Client: A lone histidine stands out among the leucines and isoleucines at this site on my target, a coil containing protein from unclassified Caudoviricetes. I also have a 63-residue minibinder for it.

Target sequence: MKMSDVFDGEVIQDGDTILANGYGELADFSGYKKEARYVAHAVNSHDKLTDINKKLLVALCDIQGMCIGDIAMGYKLDPESIGMMIYEATGMTHPELSAKLNQEGEG

Starting binder: NEEELEELRYKKFRILYSMEQLKALKKQFGENNPQIKKAIDSILEILEKYVKKLEEEIKEAEQ

This is the structural model for those sequences.
Amino acid sequence: MKMSDVFDGEVIQDGDTILANGYGELADFSGYKKEARYVAHAVNSHDKLTDINKKLLVALCDIQGMCIGDIAMGYKLDPESIGMMIYEATGMTHPELSAKLNQEGEG
Amino acid sequence: NEEELEELRYKKFRILYSMEQLKALKKQFGENNPQIKKAIDSILEILEKYVKKLEEEIKEAEQ
């Protein structure tokens, strides 16, 4: 279930409360402003992450089909097309991905 | 013959570069999405066979 299946637009922080377009106030964190900020951020980030995962899976299926077809056509694979398809789906270049792998982003 | 050998080595390098990109992508997105992990592993398996074929061709050309 995506956030956009539930809310029409972004969730907005207004002080100690969070709001949804078309709904009004969703929650009141009464004195816990940082917590309201975090919750609004997490909700808004959910659809972006879901959308990236969907685009990436489509791109990976296309890459797999290209690899299989190119092998059948005598190994005419163009490796740079793989990198371009990943970039179009994620916005990340090879150096950006490699940097995340080498950092403690892995844990 | 020398030009052919260099072209094969360059092609192998380009494929290995793409495989490293896919491995990084698997680590970034595959831990929390089994479908992405499975798709990347499938592509890596195909590319590994491609590299092995290139390695055989390079070995023959070095003769």

Consultant: That is the target's H94, which meets the binder's first helix; the second helix runs along target L57, L60 and I68. All structures and outcomes here are computed, with no experiment to confirm them. Each variant is compared with the baseline, the best design so far.

Client: Where does Q28->D, in the first helix, stand against the baseline?

Consultant: Behind it in predicted binding. The glutamine only grazes target K100. Aspartate might seem a natural partner for that lysine, but the variant has no reliable pose to show any pairing.

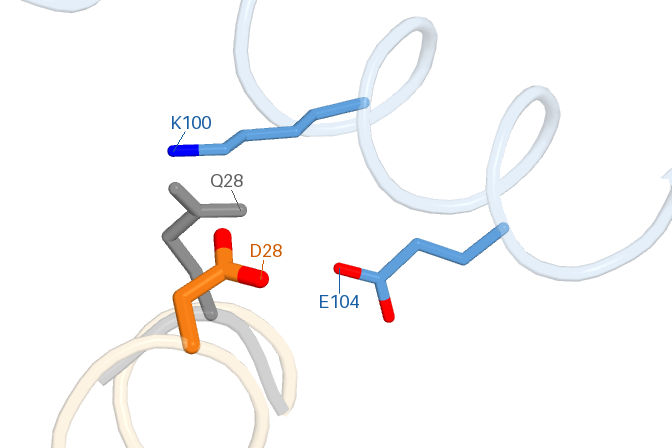
Q28->D near target K100 and E104, with the old side chain gray, the new one orange and target residues blue. The close-ups each come from a single predicted structure, whose polar contacts are dashed; the text goes by what most predictions agree on, which may be fewer bonds.

Client: Does L22->I + K27->R, in the same helix, improve binding?

Consultant: No, predicted binding is worse. L22 rests on target I82 and I86, and K27 on L101. Both substitutions keep the chemistry and alter the shape, but with the placement uncertain, I can't blame either one.

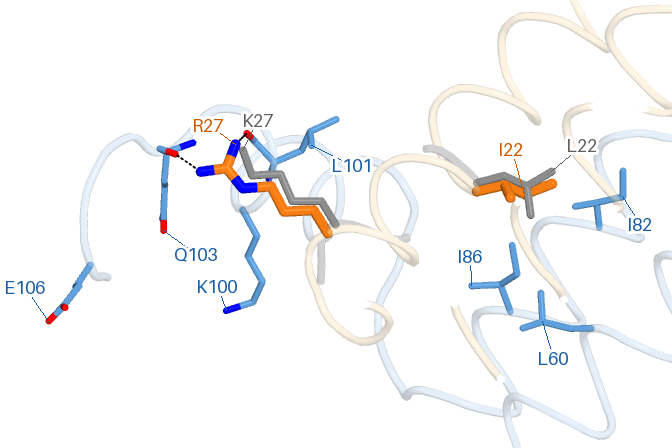
L22->I + K27->R, with target I82, I86, K100 and L101.

Client: Would you expect I15->T + K53->R, one in each helix, to help engagement?

Consultant: No, I'd expect it to hinder. I15 brushes target P79, and binder K53 lies against target Y75. Threonine offers less hydrophobic surface and arginine a broader charged tip, but their new contacts are unresolved.

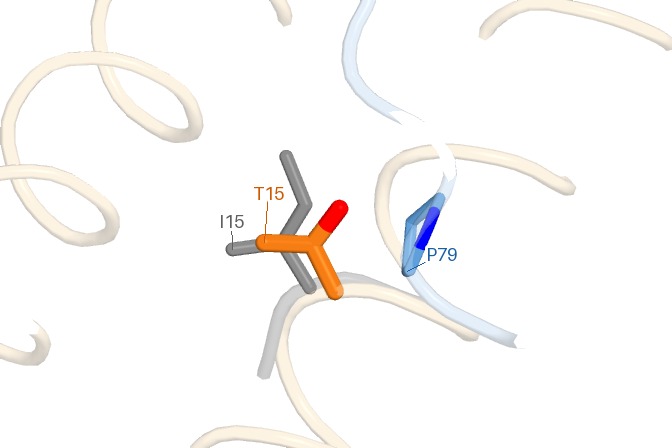
I15->T beside target P79.

Client: How does A39->I + Y50->F, in the second helix, compare?

Consultant: It is predicted to trail the baseline. A39 sits against target L60, where isoleucine may be crowded. Y50 contacts target I71, Y75 and L77 and hydrogen-bonds to the Y75 backbone, and phenylalanine lacks its hydroxyl. No dependable pose separates these possibilities.

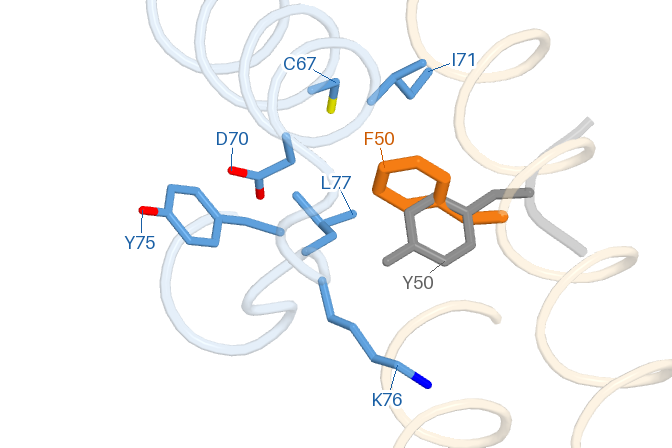
Y50->F among target I71, Y75 and L77.

Client: Does A24->N, in the first helix, improve binding?

Consultant: No, it weakens predicted binding. The alanine touches target L97 and L101. The variant's geometry is uncertain, but a polar amide probably suits those leucines poorly.

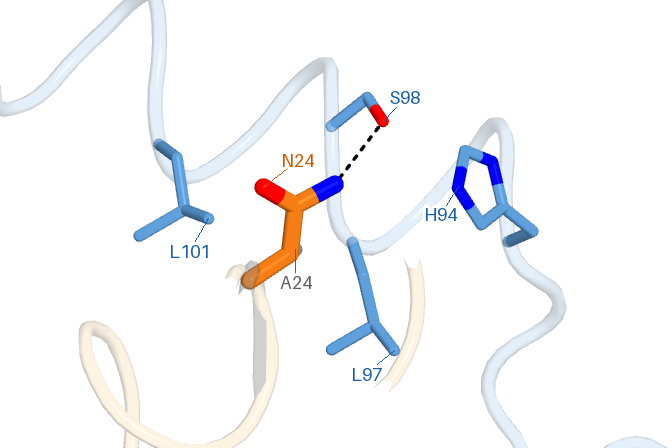
A24->N near target L97 and L101.

Client: Would you expect Y50->M to help?

Consultant: No, it should hinder engagement severely, by the prediction. No convincing complex emerges. I infer that a flexible methionine can replace neither the ring's broad packing nor the hydrogen bond to the target's backbone.

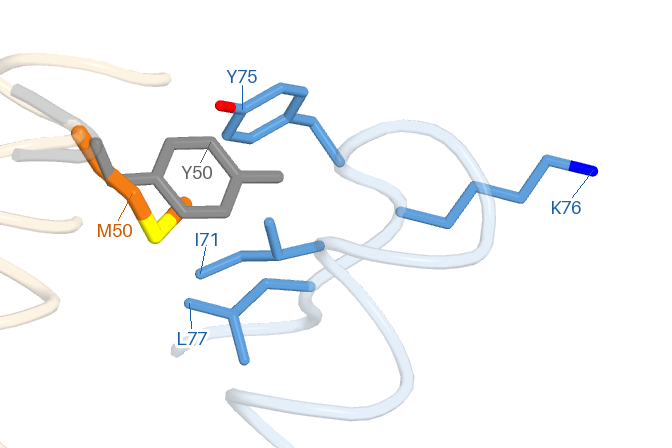
Y50->M overlaid on the earlier design's pose, with target I71, Y75 and L77.

Client: Where does R14->Y + K27->Y, in the first helix, stand?

Consultant: Behind the baseline, as modelled. R14 forms salt bridges with target D78 and E80 and leans on P79. Tyrosine cannot supply that charge, though the pose is unsettled and K27's contact with target L101 is also at stake.

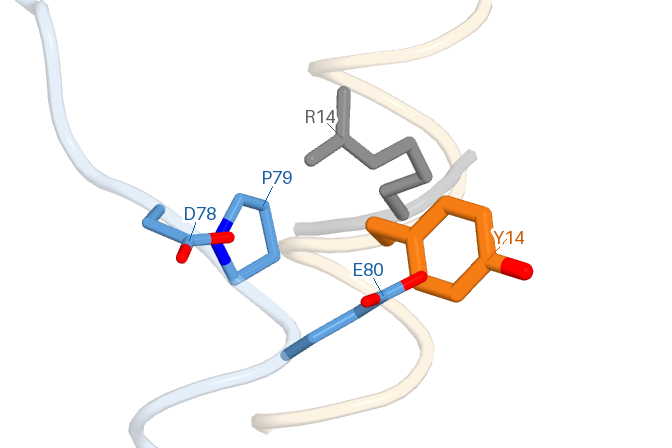
R14->Y beside target D78, P79 and E80.

Client: Does I40->G, in the second helix, improve binding?

Consultant: No, computed binding is worse. Glycine removes the side chain that meets target L60 and tends to destabilize helices. Either could matter, and there is no trustworthy structure to decide.

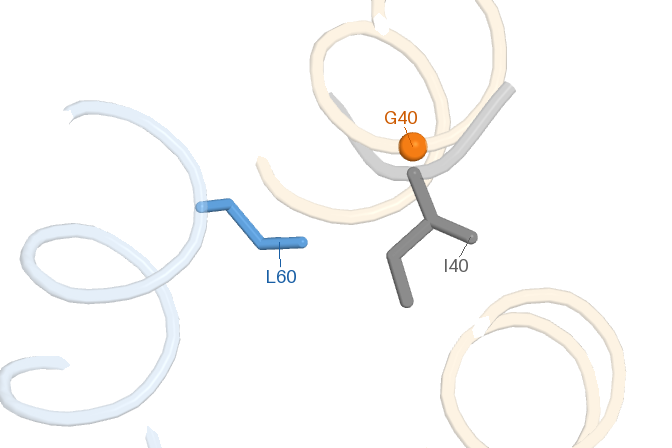
I40->G opposite target L60.

Client: Would you expect K11->R + I40->F to help?

Consultant: No, I'd expect a large setback. K11, in the first helix, hydrogen-bonds to the backbone of target Y75. Arginine changes that donor's geometry, while phenylalanine may be too bulky against target L60. Both are guesses, since the binder finds no clear placement.

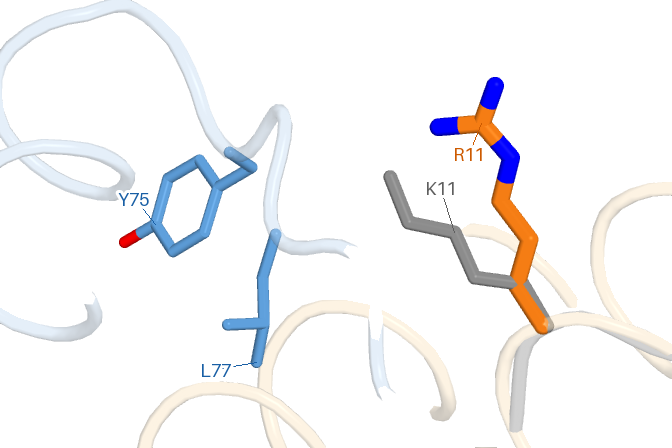
K11->R overlaid on the earlier design's pose, with target Y75 and L77.

Client: How does I36->M + Y50->R compare?

Consultant: It falls far behind in predicted binding. I36, in the second helix, nestles against target N53, L56 and L57. The new contacts are unknown. Losing the tyrosine may be enough, given Y50->M, but I36->M could contribute.

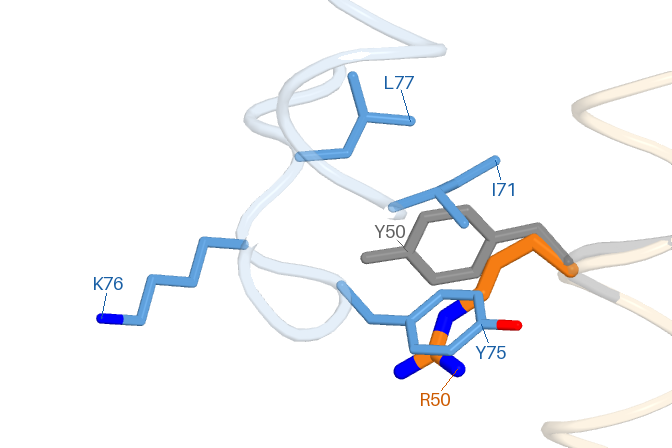
Y50->R overlaid on the earlier design's pose, with target I71, Y75 and L77.

Client: Does R14->Y + K27->D improve binding?

Consultant: No, it is predicted to be worse, again without a firm pose. Both R14->Y variants give up the charge facing target D78 and E80, a plausible shared cause, but both also replace K27.

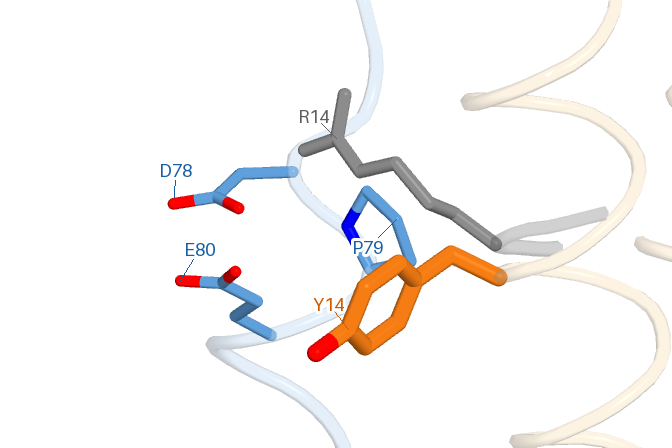
R14->Y with target D78, P79 and E80.

Client: Would you expect Q35->R + S42->V, in the second helix, to help?

Consultant: No, predicted engagement drops sharply. Q35 lies on target L57, and S42 hydrogen-bonds to target Q64. Valine's side chain cannot make that bond and suits helices only modestly, but the complex is too uncertain to assign a cause.

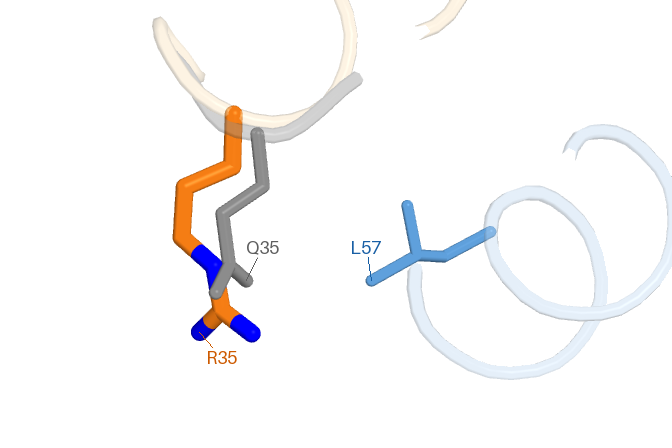
Q35->R overlaid on the earlier design's pose, beside target L57.

Client: Where does Q28->L stand?

Consultant: Ahead in predicted binding, so it becomes the baseline. Where glutamine skims target K100, leucine packs against both K100 and L101, although binder A24 loses its packing with L101. Lysine's stem is hydrocarbon, which may explain why leucine suits this spot and aspartate doesn't.

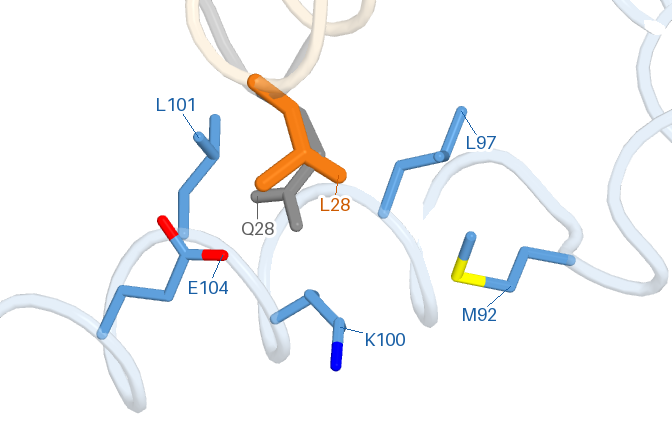
Q28->L among target L97, K100 and L101.

Client: Does Y50->E improve on that?

Consultant: No, modelled binding is worse. Glutamate keeps contact with target L77 but loses I71, Y75 and the backbone hydrogen bond. Binder L22 also slips off target I82. A charged side chain seems a poor replacement for a ring on this largely nonpolar patch.

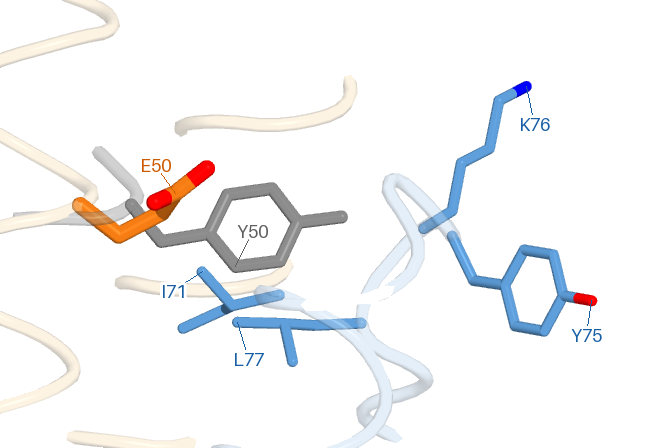
Y50->E with target I71, Y75 and L77.

Client: Would you expect I36->A + K53->Y to help?

Consultant: No, I'd expect it to hinder greatly. In this baseline, I36 contacts target N53 and L56, and binder K53 contacts target Y75. Alanine may leave a gap, but without a credible pose I can't separate that from the tyrosine's effect.

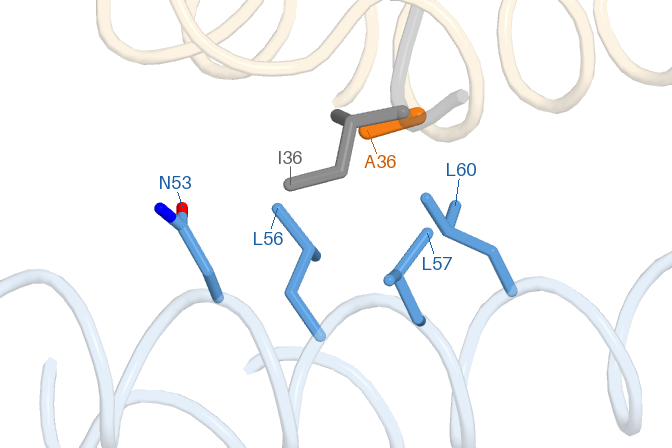
I36->A facing target N53, L56, L57 and L60.

Client: How does K11->M compare?

Consultant: It is far ahead in predicted binding and is carried forward. The lysine, which in the Q28->L design hydrogen-bonds to the backbone of target L77, gives way to a methionine packed against target K76 and P79. Elsewhere, binder R14 loses its salt bridge to target D78, L22 its contact with I82, and S42 its bond to Q64. Nonpolar packing on the loop apparently outweighs all that, though the contacts hardly explain so large a gain.

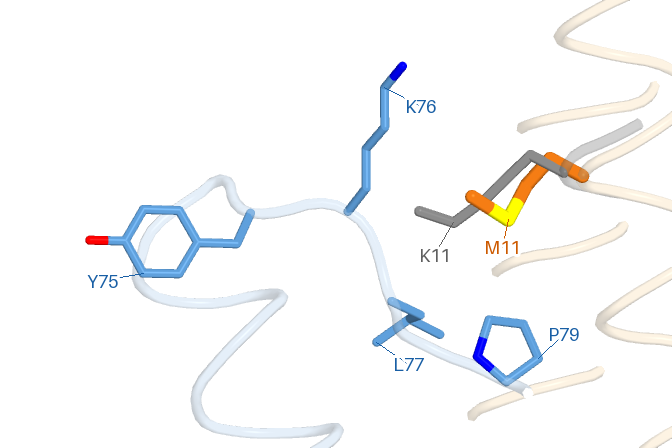
K11->M beside target Y75, K76, L77 and P79.

Client: Does S18->V + A24->V, in the first helix, improve binding?

Consultant: Yes, predicted binding improves, and both join the baseline. V18 trades serine's hydrogen bond to the backbone of target P79 for packing on that proline, and keeps contact with I82. V24 settles against target L97 and L101, which alanine by now hardly reaches. Binder I15 gains target L77, while F29 loses target M92 and L47 loses I82. Fuller hydrophobic contact is the likely reason, but neither valine can take sole credit.

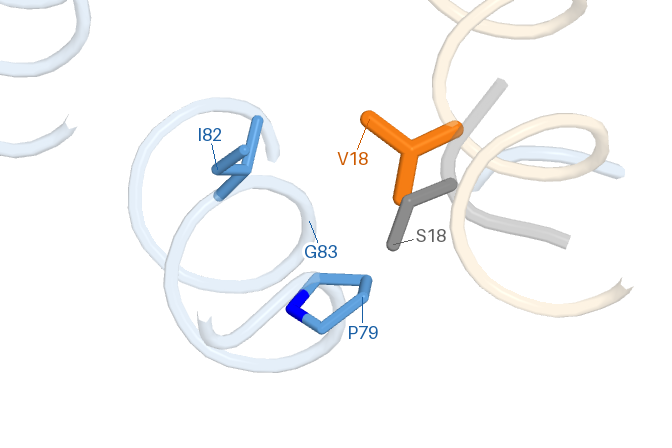
S18->V with target P79, I82 and G83.

Client: Would you expect Q35->R alone to help?

Consultant: No, predicted engagement seems unaffected, so the baseline stays. Arginine lies on target L57 just as glutamine does. That casts suspicion on S42->V in the earlier pair, although the baseline has changed since.

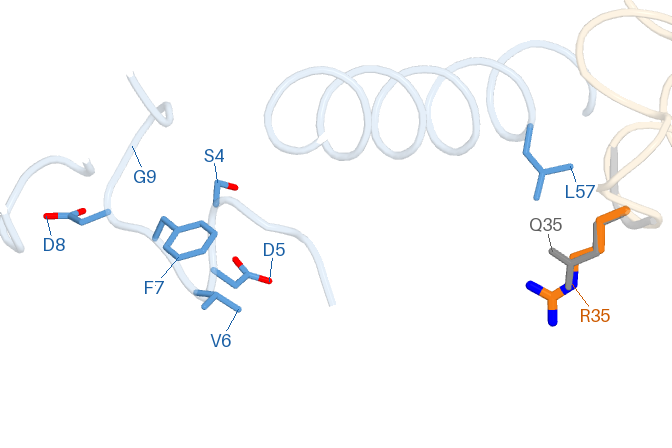
Q35->R near target L57, D5 and D8.

Client: Where does I15->L + S42->Q stand?

Consultant: About level with the baseline in predicted binding, so neither is kept. Leucine covers target L77 and P79 as isoleucine does, and glutamine, like serine, only grazes target Q64. Binder V18 loses contact with P79 at no evident net cost.

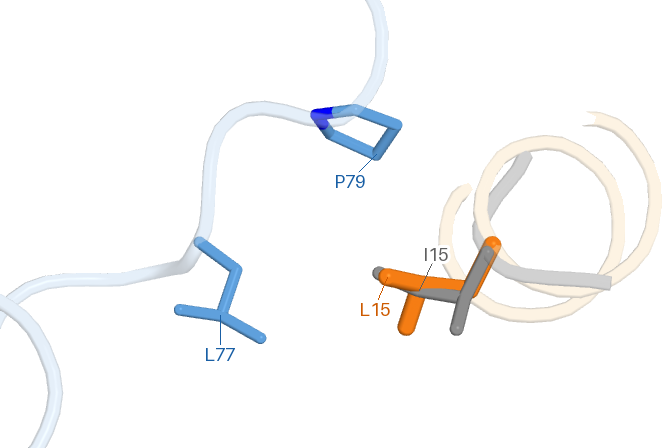
I15->L against target L77 and P79.

Client: Which design is best overall?

Consultant: The one carrying K11->M + S18->V + A24->V + Q28->L. Its predicted binding is far better than the starting design's, and its interface is modelled with confidence.

Final binder: NEEELEELRYMKFRILYVMEQLKVLKKLFGENNPQIKKAIDSILEILEKYVKKLEEEIKEAEQ

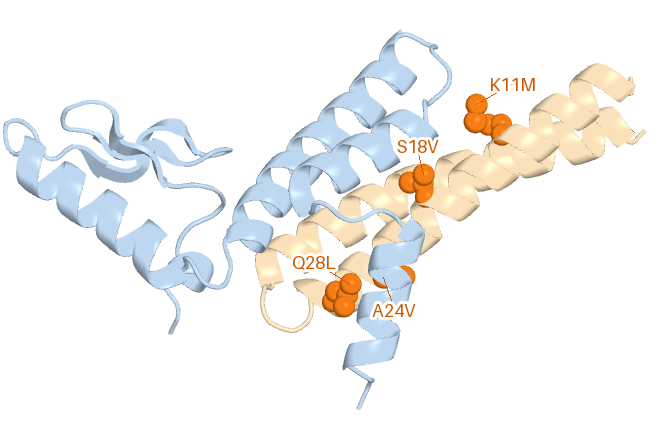
The whole final complex, with the target pale blue, the binder pale orange and side chains that differ from the start as orange spheres.

Client: So what does this target want from a binder?

Consultant: The predictions favor mostly nonpolar side chains along the first helix's contact face. Binder M11, I15 and V18 gather around target P79, with R14 supplying a positive charge for target E80. Binder Y17 and Q21 meet target H94, and L22, L25 and F29 cover the stretch formed by target I86, L56 and I52. Valine at binder position 24 and leucine at 28 suit target L97 and L101.

On the second helix, they favor keeping I36, A39, I40, I43 and I46 along the target's surface from L56 to I68, although only I40 is tested alone. Binder position 50 prefers tyrosine, which both packs and hydrogen-bonds to the target's loop backbone. Position 35 tolerates arginine, and leucine at 15 is tolerated together with glutamine at 42.

The predictions argue against asparagine at 24, aspartate at 28, glycine at 40 and replacing Y50. More tentatively, since the evidence comes from paired substitutions, they discourage removing the charge at 14, shrinking I36 or putting valine at 42.